Substitutions in a nanobody directed at a Runella DUF3850 domain-containing protein

Target sequence: MTHILKTEPLYFWAIWNRNKLFEARKDDRNFQVGDTLHLVEYSSVLQSYSKFYITAEISFKLEGERFGIKKGFCILSLKNLQNHEHTEREVSAIPQNRGIETL

Starting nanobody (numbered sequentially along the chain): EVQLVESGGGLVQAGGSLRLSCAASGFTLSNSVTYWYRQAPGKEREWVAAITPGGSTNYADSVKGRFTISRDNSKNTVYLQMNSLKPEDTAVYYCNVHTLVGGGRLAAYWGQGTQVTVSS

Predicted complex (target, then binder):
Amino acid sequence: MTHILKTEPLYFWAIWNRNKLFEARKDDRNFQVGDTLHLVEYSSVLQSYSKFYITAEISFKLEGERFGIKKGFCILSLKNLQNHEHTEREVSAIPQNRGIETL
Amino acid sequence: EVQLVESGGGLVQAGGSLRLSCAASGFTLSNSVTYWYRQAPGKEREWVAAITPGGSTNYADSVKGRFTISRDNSKNTVYLQMNSLKPEDTAVYYCNVHTLVGGGRLAAYWGQGTQVTVSS
């Protein structure tokens, strides 16, 4: 399964640099280990996309209600990260303005 | 008060160099992602370069090898060193910053722009 996720610039570039190898997300898509993530750079303040995205595989899922993580949220560990530029076609498949929150 | 001010633009001959500055007050660029964008007359705004809190940089293909983005944390300023300038580099250059402010809230700012004109 492939999930397209809006990622705020600060967190996006932290993943781009490999300083951040996880995502904290509301588990509203039933994320599973082995699924692919397309992390697209999106600023919610400016309501705009950039040309950048990252592909990754979920390697581990920590479900909420532990370690201060809210019920209904999860932490997803990432592996096989690849950085990409220019993916307008893939970005156009994202559902209209659902609002994805991240830590 | 938050401010983001570009400077260093001007008129230069093709093949010349300029250094643009983007100085911030009211927040810290070392904890921000800073971009340079440019917009030529009649064209859409175009991404040019980015620098991250960790100092990693990225460039548009059209400027790679000619432009260098950098940050001086002691002056809270990001620079764009532009070498081997071409007439097609003529544009208003903007810095754009994404950061966290008090309470962990997301914020983003644009500067007012600085004009770069490259004559042939």

All structures and binding effects described here are computed, and experiments would be needed to confirm them.

Variant 1. Under H98F, binding to the target is predicted to be impaired. In the starting design, this CDR3 histidine rests against target P9 and L46, whereas the variant cannot be placed reliably on the target. Phenylalanine is larger and lacks the ring nitrogens, so it may fit this site less well. The starting design remains the working design.

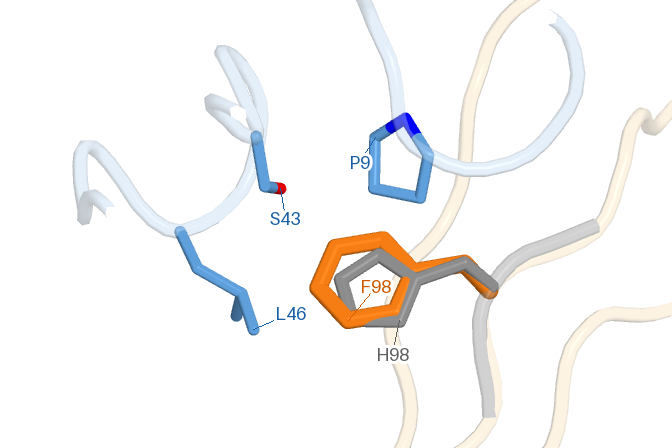
H98F overlaid on the earlier pose near target P9, S43 and L46, with the old side chain gray, the new one orange and target residues blue. Only one of the repeated predictions is pictured each time, with dashes for its possible hydrogen bonds; the discussion ignores those that don't recur across predictions.

Variant 2. A50L, in CDR2, is predicted to favor binding. Both alanine and leucine touch W13 on the target helix, but the longer side chain probably covers more of the indole ring. Elsewhere, binder H98 gains a hydrogen bond to target S43. A50L enters the working design.

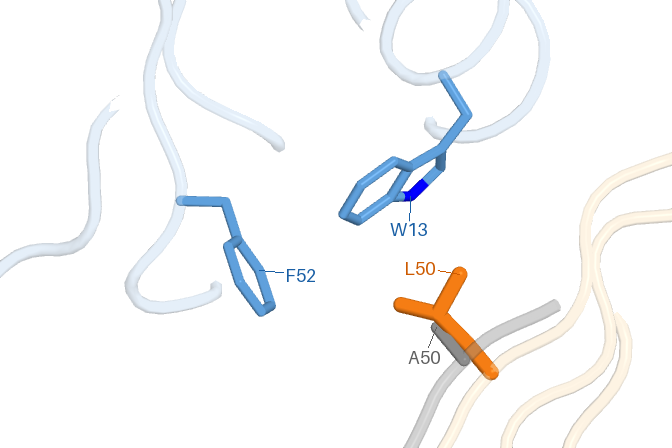
A50L with target W13 and F52.

Variant 3. Predicted affinity after L106I is reduced. This CDR3 residue keeps its contact with target E8 and now also reaches target Y11, but the hydrogen bond from binder H98 to target S43 disappears. Branching close to the backbone may adjust the loop at a cost that outweighs the added contact. Leucine is kept.

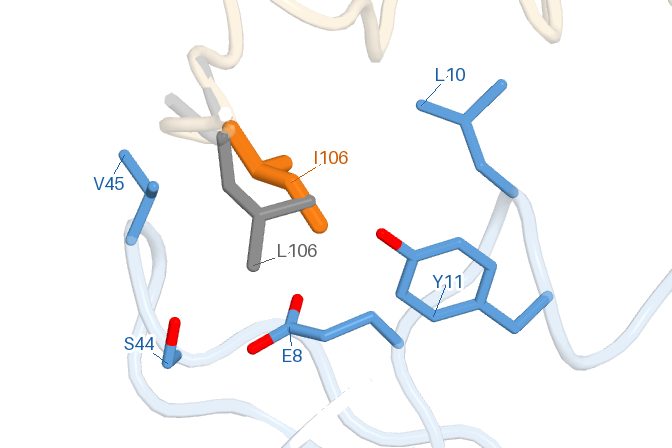
L106I with target E8, L10, Y11 and V45.

Variant 4. With S32Y, T99W and A107W together, the nanobody is expected to rank far below the working design as a binder. Originally, S32 in CDR1 and T99 in CDR3 only graze target L10, and A107 in CDR3 grazes target V45. With the aromatic replacements, no dependable complex is obtained. Slight contact evidently need not mean spare room, although no single substitution can be blamed. None is retained.

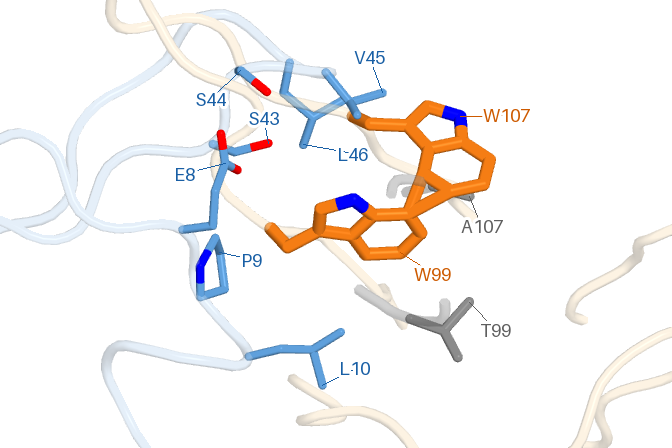
A107W and T99W overlaid on the earlier pose near target E8, L10, V45 and L46.

Variant 5. There is reason to expect that L100M makes binding neither stronger nor weaker. The CDR3 leucine lies against target L10. Methionine keeps this contact and extends to target Y11, while binder L50 picks up target F52. Either nonpolar chain seems adequate here, and the added contacts bring no clear benefit. The working design keeps leucine.

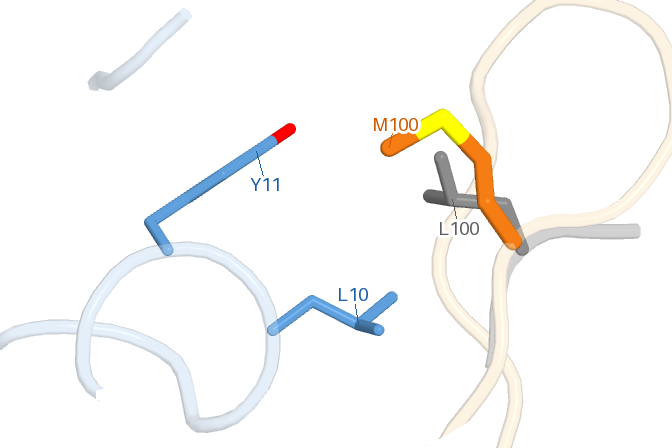
L100M with target L10 and Y11.

Variant 6. Modelled binding improves under Y35R. The CDR1 tyrosine hydrogen-bonds to target W13 and E41, whereas arginine forms a salt bridge with E41 and lies against target L103. Binder framework residue Y37 also meets L103 and hydrogen-bonds to its backbone, and binder L50 gains contact with target F52. A long cationic chain plausibly suits this site because it pairs with the acid while offering nonpolar surface to the target's C-terminus. Y35R is carried forward.

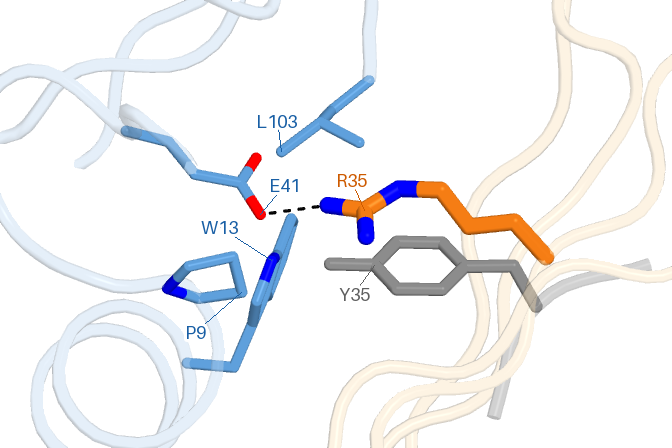
Y35R with target P9, W13, E41 and L103.

Variant 7. A107P, within CDR3, is predicted to disfavor binding strongly. Alanine makes only marginal contact with target V45, yet the proline variant finds no well-defined position on the target. Proline restricts the backbone and removes an amide hydrogen, so the loop's shape may be disturbed. Alanine stays.

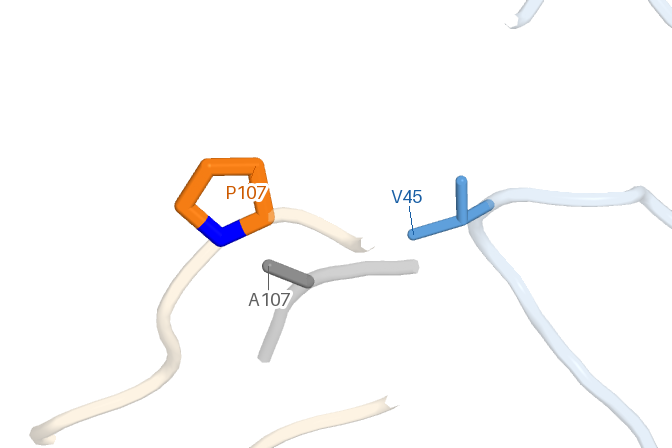
A107P beside target V45.

Variant 8. Computed affinity after L106F is improved. Where leucine contacts target E8, phenylalanine spans E8, L10 and Y11. A flat, nonpolar ring of this size appears to match the surface at the start of the target helix. L106F joins the working design.

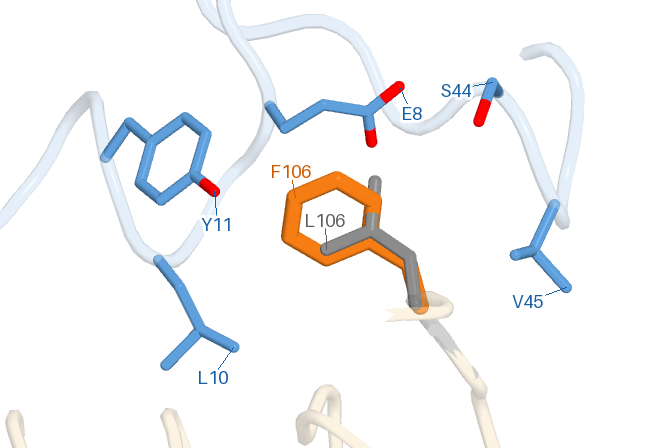
L106F with target E8, L10, Y11 and V45.

Variant 9. With T99S, the nanobody is predicted to bind less well than the working design. Both residues merely brush target L10, but binder R35 loses its contact with target L103, and binder T52 loses a hydrogen bond to target N17. The local contacts do not explain this, though the threonine methyl may help support CDR3. Threonine is retained.

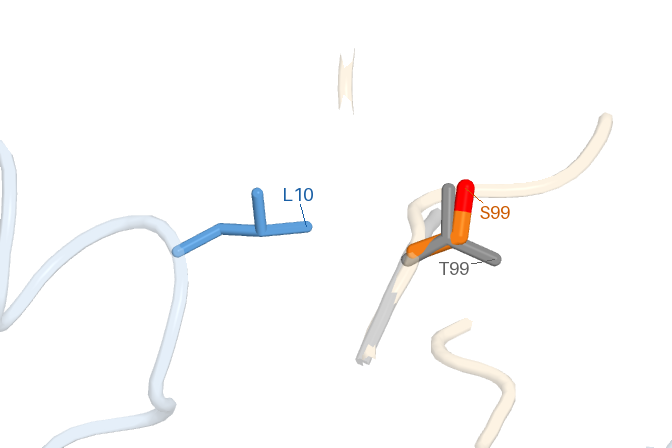
T99S beside target L10, with the earlier binder overlaid on the new pose.

Variant 10. F106Y is expected to weaken binding. The ring still touches target E8 and L10, but exchanges Y11 for P9 and V45. The added hydroxyl may be awkward to accommodate on a surface that suits a plain phenyl ring. Phenylalanine remains.

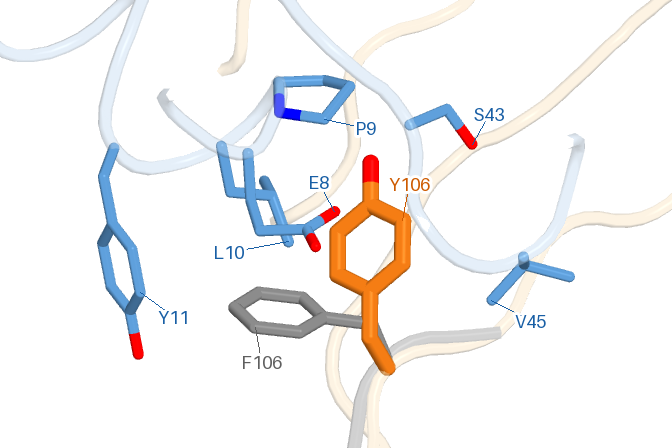
F106Y with target E8, P9, L10, Y11 and V45.

Variant 11. Under A108W, predicted binding is severely impaired. The CDR3 alanine sits against V45 and L46 in a target loop, and the tryptophan variant yields no trustworthy binding arrangement. The likely cause is that an indole cannot fit where a methyl group already meets the target. The substitution is discarded.

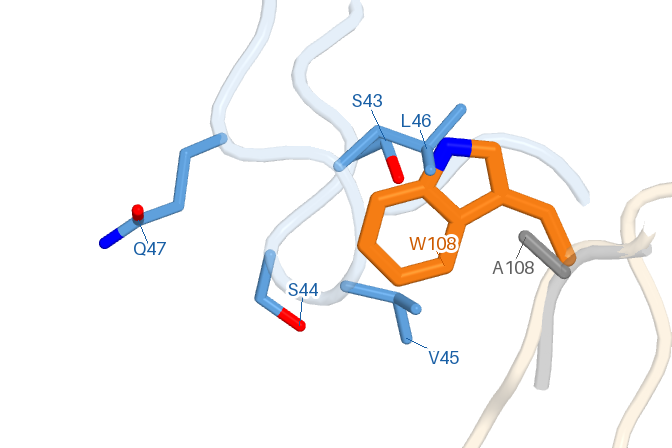
A108W overlaid on the earlier pose near target S43, V45 and L46.

Variant 12. R35Y, G104D and F106Y together are predicted to disfavor binding. Binder Y35 gives up the salt bridge for hydrogen bonds to target W13 and E41, and touches target P9 instead of L103. Binder Y106 keeps the phenylalanine's contacts and adds a hydrogen bond to the backbone of target L10. CDR3 position 104 has no persistent contact before or after. Binder Y37 moves from target L103 to L46, and binder H98 loses target S43. Each tyrosine was less favorable in an earlier single comparison, so both may contribute, while the effect of G104D is unresolved. The working design is unchanged.

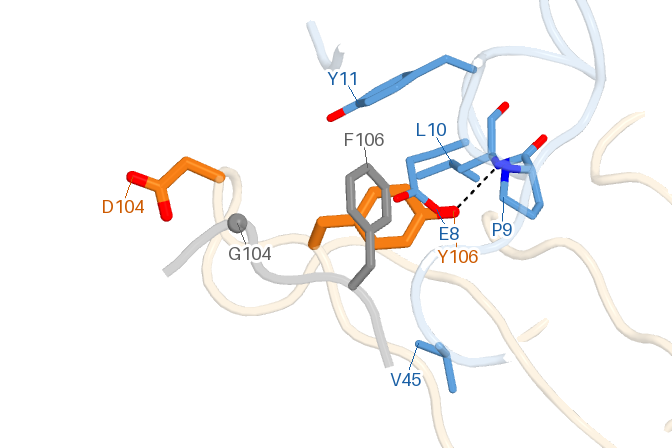
F106Y and G104D with target E8, L10, Y11 and V45.

Variant 13. Predicted affinity after R35L is greatly reduced. Arginine engages target E41 and L103, whereas the leucine variant has no reliable docked position. Leucine can offer E41 neither arginine's charge nor tyrosine's hydrogen bond, which suggests that this acid needs a polar partner. Arginine is kept.

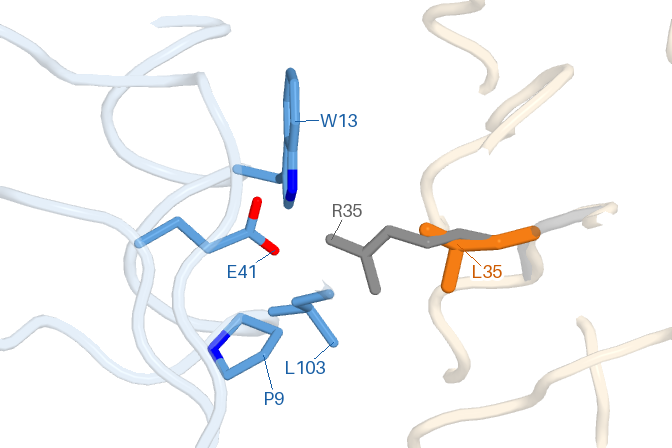
R35L overlaid on the earlier pose near target W13, E41 and L103.

Variant 14. With F106W, the nanobody is expected to fall below the working design as a binder. Tryptophan touches the same target residues, E8, L10 and Y11, but the nanobody shifts, and its R35 and Y37 both lose target L103. The larger ring seems to be accommodated at the expense of contacts elsewhere. It is not adopted.

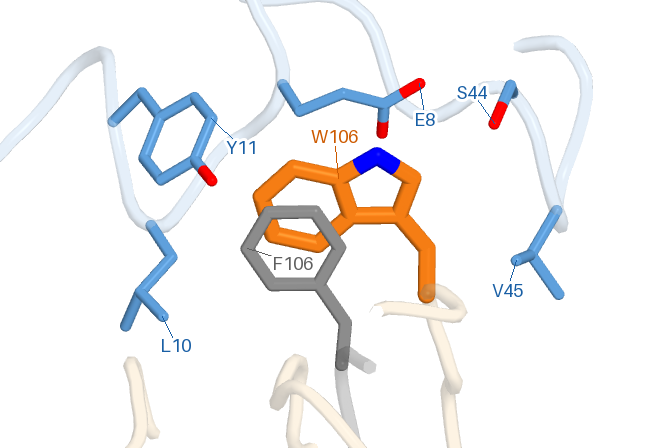
F106W with target E8, L10, Y11 and V45.

Variant 15. There is reason to expect that F106G makes binding much weaker. The contacts with target E8, L10 and Y11 vanish, leaving only a glancing approach to target E101. Glycine removes the ring's surface and may also loosen CDR3. Phenylalanine again stays.

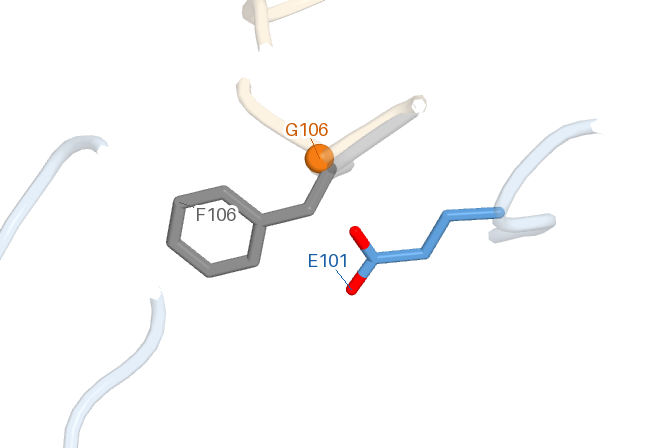
F106G near target E101, with the earlier binder overlaid on the new pose.

Variant 16. Under L50S, H98I and L100E combined, modelled binding is heavily impaired. Binder S50 no longer holds target W13 or F52. Binder I98 keeps target L46 but loses P9 and the hydrogen bond to S43, and binder E100 trades nonpolar contact with target L10 for a hydrogen bond to Y11. The nanobody moves, and its R35 leaves target L103. New contacts of binder V33, R45 and N58 with target P9, I100 and W13, respectively, do not compensate. Lost hydrophobic coverage is a plausible cause, but the effects cannot be separated. All three are dropped.

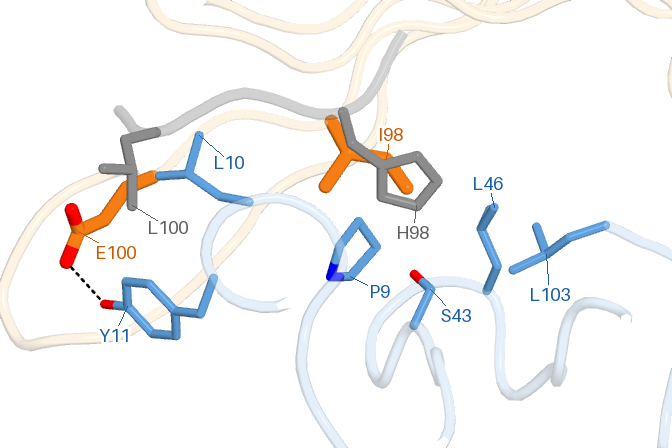
H98I and L100E with target P9, L10, Y11, S43 and L46.

Variant 17. S32A, G54A and N58K together are predicted to favor binding. Binder position 32 still only skims target L10. In CDR2, A54 touches target N17, where glycine had no lasting contact. Binder N58 contacted target F52, whereas K58 lies along W13, W16 and F52 and forms a salt bridge with target E85. Lysine's hydrocarbon stem and charged tip seem well suited to aromatic rings bordered by an acid, but its contribution is not isolated. All three enter the working design.

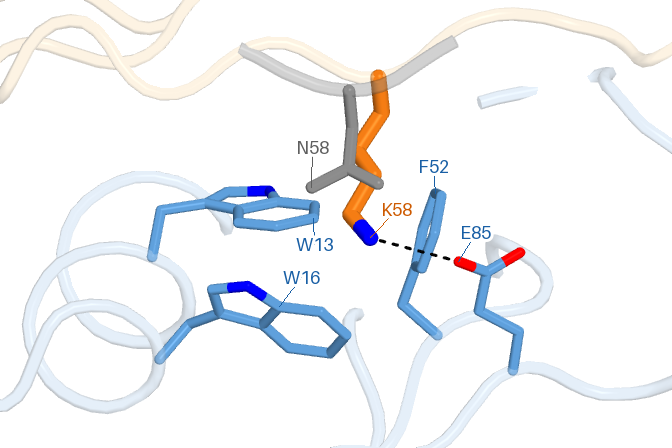
N58K with target W13, W16, F52 and E85.

Variant 18. Computed affinity after T52F is sharply reduced. The CDR2 threonine rests on target W13 and hydrogen-bonds to target N17. Phenylalanine touches both but cannot form that bond, and the nanobody is displaced. Its R35 and Y37 lose target L103, and its A54 loses N17. The ring is probably too bulky this close to the helix. Threonine is retained.

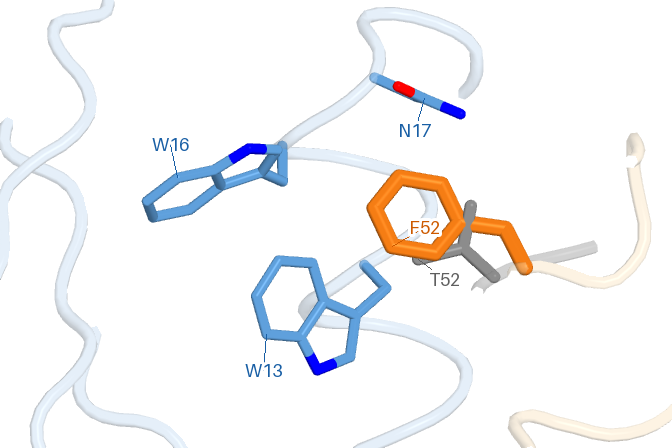
T52F with target W13, W16 and N17.

The best design overall is variant 17, which carries S32A, Y35R, A50L, G54A, N58K and L106F. It is predicted to bind far better than the starting nanobody, and its interface is modelled with confidence.

Final sequence: EVQLVESGGGLVQAGGSLRLSCAASGFTLSNAVTRWYRQAPGKEREWVALITPAGSTKYADSVKGRFTISRDNSKNTVYLQMNSLKPEDTAVYYCNVHTLVGGGRFAAYWGQGTQVTVSS

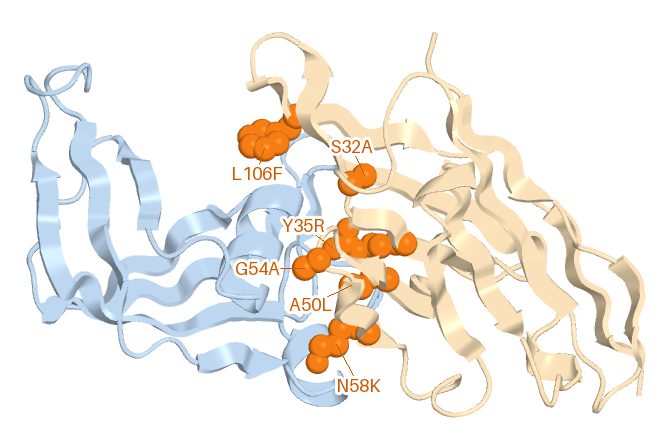
The final complex, with the target pale blue, the binder pale orange and side chains that differ from the start as orange spheres.

For this target, the predictions favor nonpolar coverage of the helix and its neighbors. Binder V33 and L50 lie against target W13, binder W47 and L50 against target F52, and leucine or methionine at binder position 100 against target L10. At binder position 106, beside target E8 and Y11, phenylalanine is preferred to the smaller and larger residues tried.

The predictions also favor well-placed polar partners. Binder R35 pairs with target E41 and, together with binder Y37, holds target L103. Binder K58 pairs with target E85 while covering the adjacent aromatic rings, although it was tested only in combination. Binder H98 hydrogen-bonds to target S43 and touches P9 and L46, and the small binder residues T52 and S56 hydrogen-bond to target N17. Threonine is preferred at binder position 99, and alanine at 107 and 108, facing the target's V45 and L46 loop.

The changes to avoid, by these predictions, are bulky rings at binder positions 52, 98 and 108, proline at 107, glycine at 106, and a nonpolar residue opposite target E41. An added local contact is no guarantee of improvement, particularly when the nanobody loses its hold on target S43 or L103.